Reshaping a Nanobody Against a Response Regulator

The starting design is a 122-residue nanobody set against the helices and strands of a response regulator from Chloroflexota, possibly one domain of it.

Target: MNQRLQILSIEDDPEMSGLIQLIFERLGHRVIGAKRGEFGLEFIKSLQPDILLLDIMLPDINGWEIYRQMKEDEDLADIPVIIVSARSQARDAAAGLKVVGNDQYVEKPFDVQKLVGAVDRVLEAVA

Starting binder: DVQLVESGGGSVQAGGSLRLSCAASGRTDNILAMAWFRQAPGKEREFVVAIDRERGKTSYADSVKGRFTISVDNAKDTVYLQMNSLKPEDTAVYYCAAVVIDPRTSQIDPYWGLGTQVTVSS

Folding the sequences together gives this model.
Amino acid sequence: MNQRLQILSIEDDPEMSGLIQLIFERLGHRVIGAKRGEFGLEFIKSLQPDILLLDIMLPDINGWEIYRQMKEDEDLADIPVIIVSARSQARDAAAGLKVVGNDQYVEKPFDVQKLVGAVDRVLEAVA
Amino acid sequence: DVQLVESGGGSVQAGGSLRLSCAASGRTDNILAMAWFRQAPGKEREFVVAIDRERGKTSYADSVKGRFTISVDNAKDTVYLQMNSLKPEDTAVYYCAAVVIDPRTSQIDPYWGLGTQVTVSS
Repeated sequence: MNQRLQILSIEDDPEMSGLIQLIFERLGHRVIGAKRGEFGLEFIKSLQPDILLLDIMLPDINGWEIYRQMKEDEDLADIPVIIVSARSQARDAAAGLKVVGNDQYVEKPFDVQKLVGAVDRVLEAVA
Repeated sequence: DVQLVESGGGSVQAGGSLRLSCAASGRTDNILAMAWFRQAPGKEREFVVAIDRERGKTSYADSVKGRFTISVDNAKDTVYLQMNSLKPEDTAVYYCAAVVIDPRTSQIDPYWGLGTQVTVSS
């Protein structure tokens, strides 16, 4: 009855990638990882994930650019996004870098409840 | 590893149709999605269409909606792109792509074909 979510995580740190997998697979969701942003948009369009976890500190491209492109694309704009970043949300917002709609920003380091809570929040707004 | 071979490209007049094929071989049971991209001269590669093999979801670029149709034959590990009502702006090299998961790590990588030329004359 309850839908198993497909979560795409764009994250180049293997420890963080592994933590994200552990958290959400225990909750019954599928987590798919990608280490580089250069094919992140292509994967997003191809896989149509239910939720995207996006680290903005990617080795190859600015994660905020991925975010911007997603929200400008009518086919991707409705995919909920959770920004996961070692940068301060307040500092990014002061630079004009902020999430839109009901998307979430989660600062590293985070505990499990913070990340799971962000997922719950984006799902409530879409439902 | 996965190998992708495109076929079916060619020249056609505007308003015409073409059908592209992309056959996958190798470790094809790890393919999560297959897609078509295109690159016109002097432009960046752009998304055309994809199909998620596990969930059946399709996604089309706005520029091709209603004109292009993706289909898949999972028994042959082959996807097809039916292109109708072709326009000169559809002229490009069309690339097949596959999103492949490593089942041990749940990490994905793309694999690309070599491309097939589609030319649409005015």

Numbering is sequential along each chain and follows no antibody scheme. Every structure and outcome here reflects a prediction, with no lab measurement behind it.

The binder's CDR3 pairs its backbone with target Gly33 and covers target Ile32, Phe39 and Phe43. CDR1 and the framework lean on the target helix spanning Glu42 to Leu47, while CDR2 forms salt bridges with target Arg30 and Asp50. This design is our first reference, and any variant that beats the reference replaces it.

Problem 1. Binder Ala33 and Ala50 rest against target Ser46, and binder Pro110 against target Phe39 and Phe43. Does Ala33→Tyr + Ala50→Ser + Pro110→Val weaken binding?

Solution. Yes, predicted binding is far weaker. No reliable pose emerges. Tyrosine may crowd the helix, but the three edits cannot be judged separately.

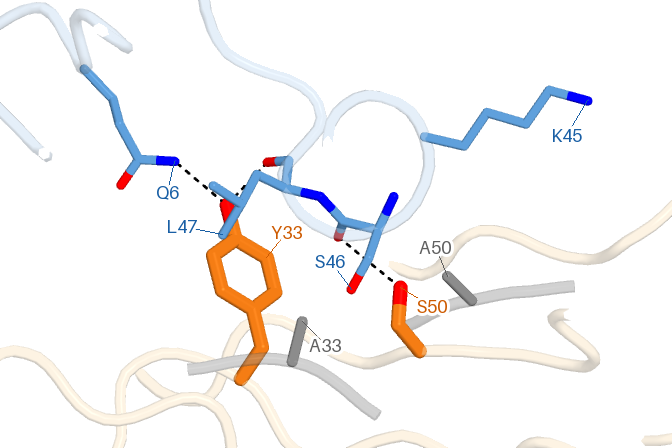
Ala33→Tyr and Ala50→Ser near target Lys45, Ser46 and Leu47, with old side chains gray, new ones orange and target residues blue. Only one of the repeated predictions is pictured each time, with dashes for its possible hydrogen bonds; the text follows the consensus of the predictions, so the two can differ.

Problem 2. Binder Asp52 grazes target Gln6, Ser46 and Leu47, binder Ile101 skims target Arg30 and Ile32, and binder Asp109 just reaches target Phe43. Is Asp52→Glu + Ile101→Asp + Asp109→Leu harmful or helpful?

Solution. Neither, the prediction suggests, so the reference stays. The longer Glu52 reaches target Leu47, the other new residues find no lasting partner, and binder Ser106 loses its hydrogen bonds to the target. Gains and losses may cancel.

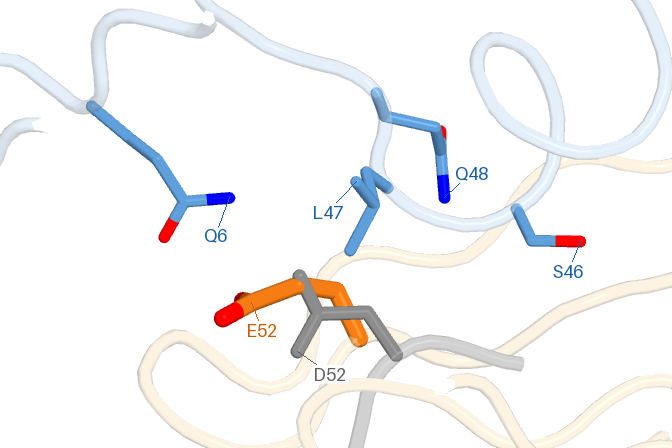
Asp52→Glu near target Gln6, Ser46, Leu47 and Gln48.

Problem 3. Binder Gln107, in CDR3, lies against target Gly33 and Lys35. Is Gln107→Ala an upgrade or a downgrade?

Solution. A predicted downgrade. The binder's placement becomes uncertain, suggesting that glutamine's longer side chain helps seat the loop along the target strand.

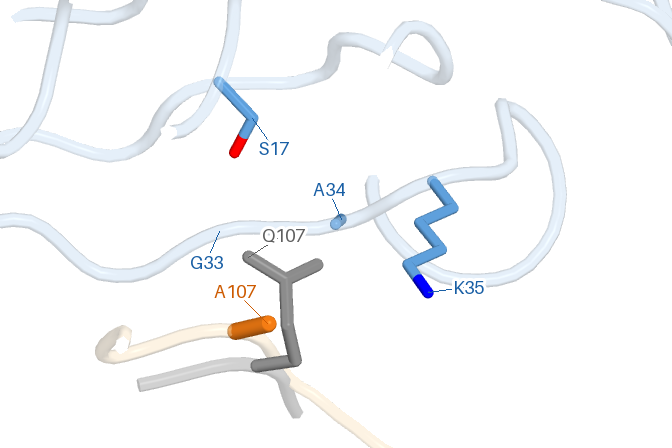
Gln107→Ala near target Gly33, Ala34 and Lys35.

Problem 4. In the binder's CDR2, Asp52 brushes target Gln6, Ser46 and Leu47, and Lys57 lightly meets target Gln48 and Asp50. What happens to affinity with Asp52→Asn + Lys57→Arg?

Solution. Predicted affinity rises, and both edits enter the reference. Asn52 hydrogen-bonds to the backbone of target Leu47, while Arg57 only grazes target Gln48. An amide can donate a hydrogen bond where a carboxylate cannot, a plausible explanation, though neither edit is tried alone.

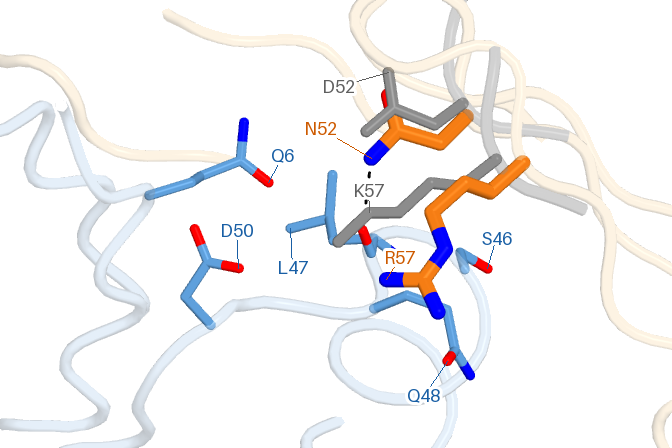
Asp52→Asn and Lys57→Arg near target Leu47, Gln48 and Asp50.

Problem 5. Binder Glu54 bonds with target Gln6 and Arg30. Binder Ile108 sits on target Ile32, Ala34 and Phe43 and pairs backbones with target Gly33, while binder Pro110 meets target Phe39 and Phe43. Is binding tighter, looser or the same after Glu54→Thr + Ile108→Gln + Pro110→Phe?

Solution. Much looser, as computed, with no dependable pose. Removing a salt bridge, putting a polar group on a hydrophobic patch and replacing a rigid proline could each contribute.

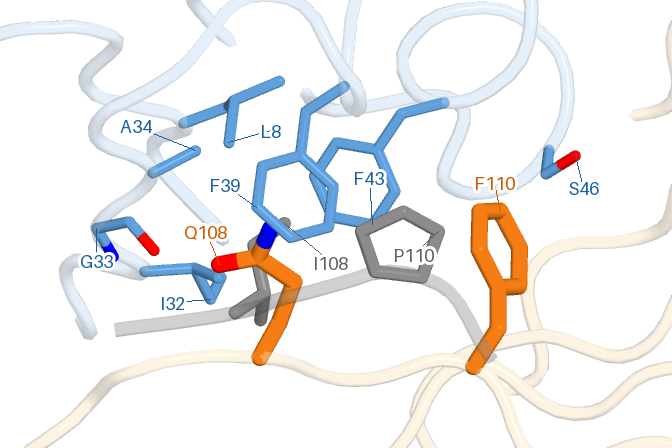
Ile108→Gln and Pro110→Phe near target Ile32, Phe39 and Phe43.

Problem 6. Binder Thr105, in CDR3, makes faint contact with target Gln21. Does Thr105→Asp hold onto the target as well as before?

Solution. No, it is predicted to hold less well. Aspartate makes the same faint contact, so the contacts leave the loss unexplained.

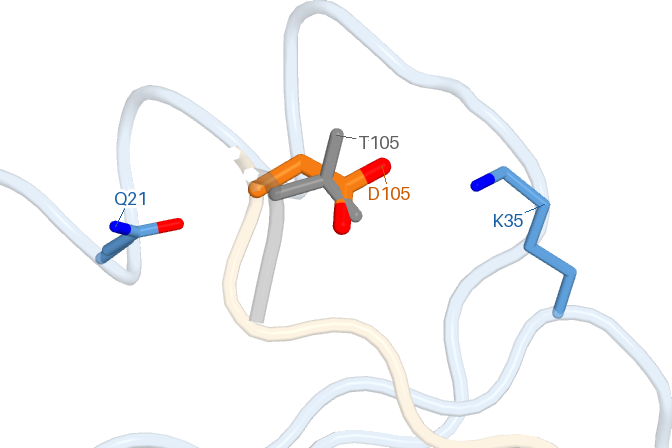
Thr105→Asp near target Gln21 and Lys35.

Problem 7. Binder Glu54 engages target Gln6 and Arg30, binder Arg55 meets target Gln6, Gln48 and Asp50, and binder Ser106 hydrogen-bonds to target Gln21 and Gly33. Does Glu54→Asp + Arg55→Lys + Ser106→Asn weaken binding?

Solution. Yes, it is expected to. Asp54 and Lys55 keep their salt bridges but lose their hydrogen bonds. Asn106 trades the bond to target Gln21 for one to target Glu25, and binder Lys65 loses its salt bridge to target Asp75. Preserving charge apparently does not guarantee fit.

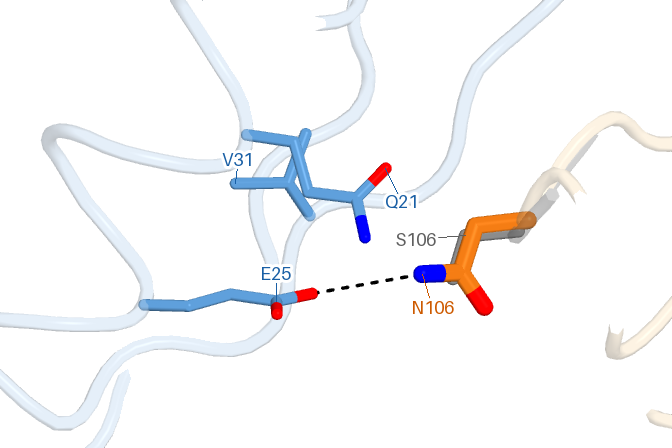
Ser106→Asn near target Gln21, Glu25 and Val31.

Problem 8. Binder Ala33 touches target Ser46, which binder Ile51 only skims, and binder Glu54 bonds with target Gln6 and Arg30. Is Ala33→Thr + Ile51→Pro + Glu54→Gln harmful or helpful?

Solution. Very harmful, by prediction. Thr33 hydrogen-bonds to target Ser46, but the salt bridge to target Arg30 disappears and the binder shifts. The lost charge may matter, and proline may distort the strand entering CDR2.

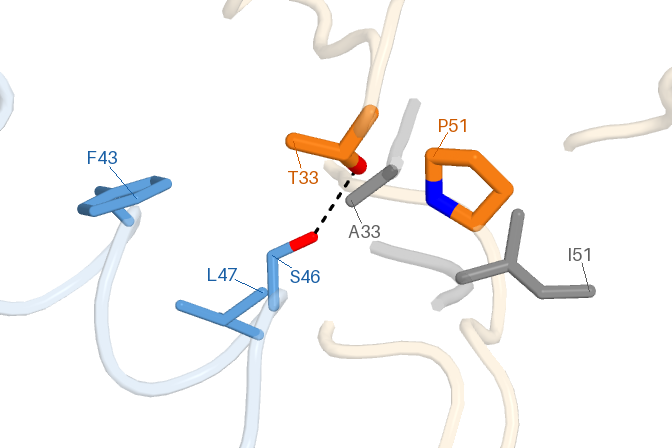
Ala33→Thr and Ile51→Pro near target Phe43, Ser46 and Leu47.

Problem 9. Binder Leu32 leans on target Ile32 and Leu47. Target Ser46 meets binder Ala50 and, marginally, binder Ile51. Is Leu32→Phe + Ala50→Glu + Ile51→Leu an upgrade or a downgrade?

Solution. A large predicted downgrade. Phe32 meets target Phe43, Ser46 and Leu47, Glu50 hydrogen-bonds to that serine, and Leu51 has no stable partner. The binder moves, and its Ala33 leaves target Ser46. Added bulk and charge may fit poorly against the helix.

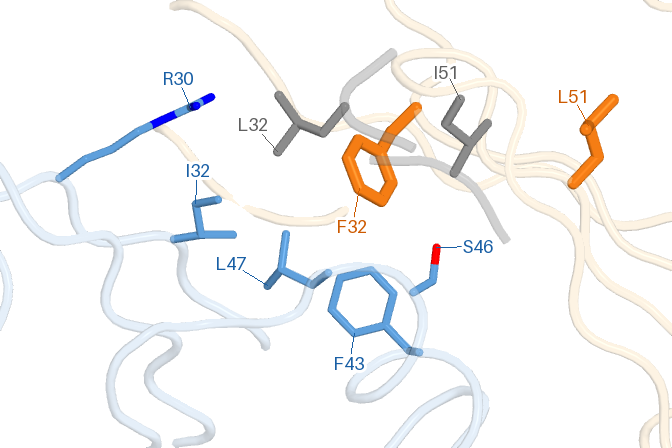
Leu32→Phe and Ile51→Leu near target Ile32, Phe43, Ser46 and Leu47.

Problem 10. Binder Ala33, in CDR1, rests on target Ser46. What happens to affinity with Ala33→Leu?

Solution. Computed affinity rises, and this becomes the reference. Leucine touches both target Ser46 and Phe43. The binder resettles, its Phe37 moving from target Glu42 to Phe39 and its Phe47 from target Lys45 to Glu42. This lone edit earns the credit, probably by filling hydrophobic space. Tyrosine may be too large and threonine too short, though both come with other edits.

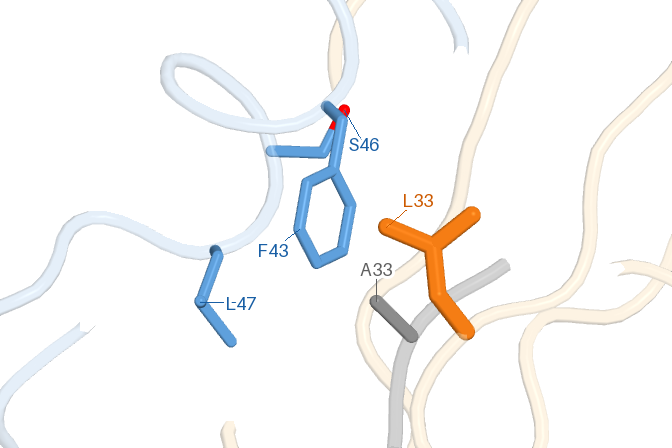
Ala33→Leu near target Phe43, Ser46 and Leu47.

Problem 11. Binder Ile101 now lies on target Ile32, and binder Ser106 hydrogen-bonds to target Gln21, Glu25, Val31 and Gly33. What is the verdict on Ile101→Ala + Ser106→Thr: tighter, looser or the same?

Solution. Far looser in the prediction, which settles on no clear pose. Alanine likely gives up hydrophobic contact, and threonine's branch may disturb the loop.

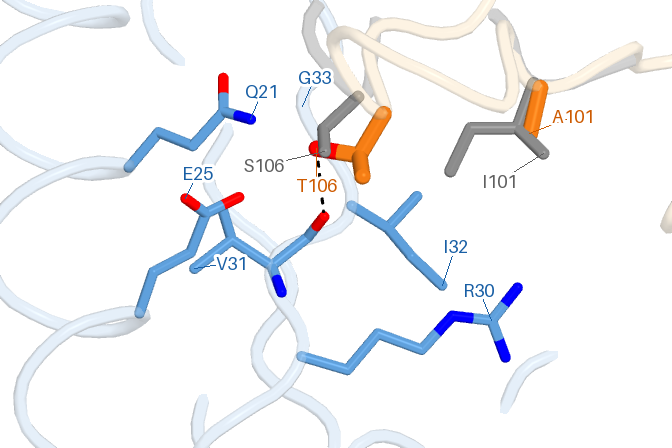
Ile101→Ala and Ser106→Thr near target Gln21, Glu25, Ile32 and Gly33.

Problem 12. Binder Leu33 covers target Phe43 and Ser46, binder Asn52 bonds to that serine's backbone, and binder Arg57 lies along target Gln48. Does Leu33→Ala + Asn52→Glu + Arg57→Lys hold on as well as before?

Solution. No, its modelled grip is weaker. Lys57 still meets target Gln48 and Glu52 touches target Leu47, but the hydrogen bond is gone, Ala33 misses target Phe43, and the framework slides back. This seems to undo the earlier gains.

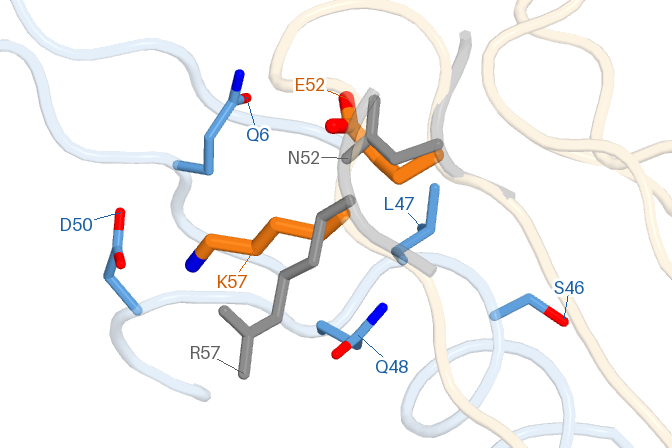
Asn52→Glu and Arg57→Lys near target Ser46, Leu47 and Gln48, with the old binder laid onto the new pose.

Problem 13. Binder Leu32 touches target Ile32, binder Arg57 touches target Gln48, and binder Ser59 hardly reaches target Glu42, Lys45 and Ser46. Does Leu32→Ile + Arg57→Asn + Ser59→Glu weaken binding?

Solution. No, predicted binding strengthens, and all three edits carry forward. Binder Ile32 keeps leucine's contact, Asn57 adds a hydrogen bond to the backbone of target Ser46, and Glu59 settles against target Lys45 and Ser46. Together they probably cradle the helix end more closely, perhaps helped by attraction between glutamate and lysine.

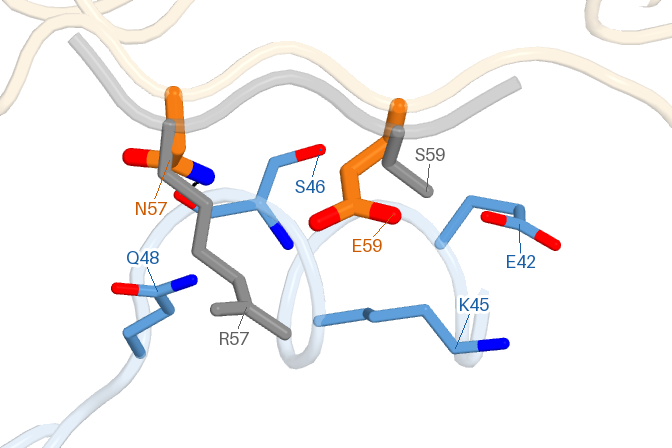
Arg57→Asn and Ser59→Glu near target Lys45, Ser46 and Gln48.

Problem 14. Binder Arg55 bonds to the backbone of target Gln48, binder Val99 rests on target Phe39 and Phe43, and binder Ser106 bonds to target Gln21, Glu25, Val31 and Gly33. Is Arg55→Lys + Val99→Phe + Ser106→Lys harmful or helpful?

Solution. Helpful, the prediction suggests, giving a new reference. Phe99 spans target Glu38, Phe39 and Phe43, and binder Ile32 and Leu33 now meet target Leu47. Lys55 retains its hydrogen bond, while Lys106 touches target Gln21 but bonds only to target Gly33, through the backbone. Broader hydrophobic packing may outweigh the lost bonds, though no edit is isolated.

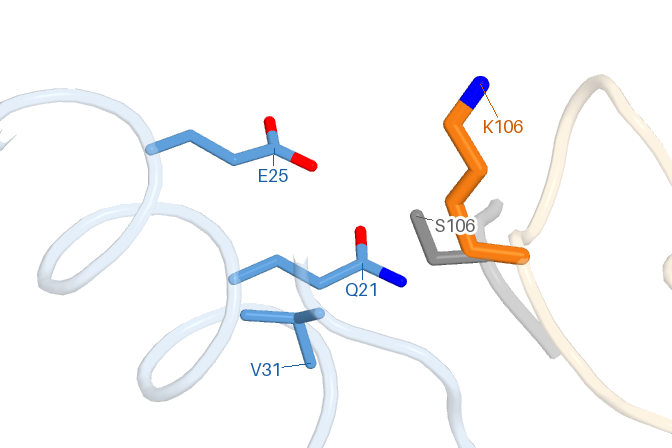
Ser106→Lys near target Gln21, Glu25 and Val31.

Problem 15. Binder Asn30 has no lasting target contact, binder Glu59 meets target Lys45 and Ser46, and binder Phe99 covers target Glu38, Phe39 and Phe43. Is Asn30→Ser + Glu59→Ser + Phe99→Ile an upgrade or a downgrade?

Solution. A steep predicted downgrade. Ser30 stays unengaged, Ser59 scarcely reaches the helix, and Ile99 keeps only target Phe39. CDR1 also loses its packing against target Leu47. The smaller side chains likely leave the interface underfilled.

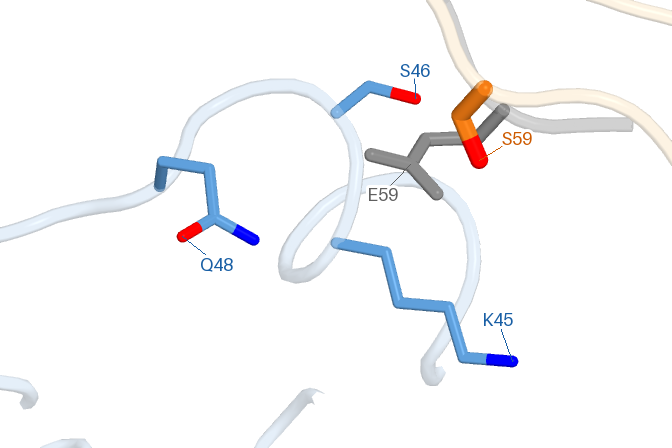
Glu59→Ser near target Lys45, Ser46 and Gln48.

The best design comes from trial 14. It is predicted to bind far better than the start, with a confidently modelled interface. Its net edits are Leu32→Ile + Ala33→Leu + Asp52→Asn + Arg55→Lys + Lys57→Asn + Ser59→Glu + Val99→Phe + Ser106→Lys.

Final binder: DVQLVESGGGSVQAGGSLRLSCAASGRTDNIILMAWFRQAPGKEREFVVAINREKGNTEYADSVKGRFTISVDNAKDTVYLQMNSLKPEDTAVYYCAAFVIDPRTKQIDPYWGLGTQVTVSS

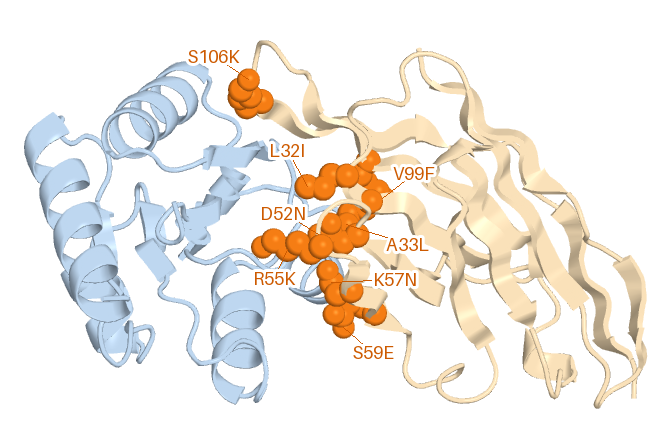
The final complex, with the target pale blue, the binder pale orange and side chains that differ from the start as orange spheres.

What, then, does this target want? The predictions favor hydrophobic cover for target Ile32, Phe39, Phe43 and Leu47. The binder supplies it with aliphatic side chains at 32, 33, 101 and 108 and aromatic rings at 37, 47 and 99, with Leu33 the only gain demonstrated alone. Around target Lys45 to Gln48, they favor polar binder residues: Asn52, Asn57 and Lys55 donating hydrogen bonds to the backbone, and Glu59 reaching the helix. They also favor keeping binder Glu54 opposite target Arg30, and CDR3 paired with target Gly33.

They disfavor alanine at binder position 107 and aspartate at 105. Less certainly, because these edits come in groups, they discourage shrinking binder residues 59, 99 or 101, making 108 polar, neutralizing 54, replacing Pro110, or altering Ala50 and Ile51.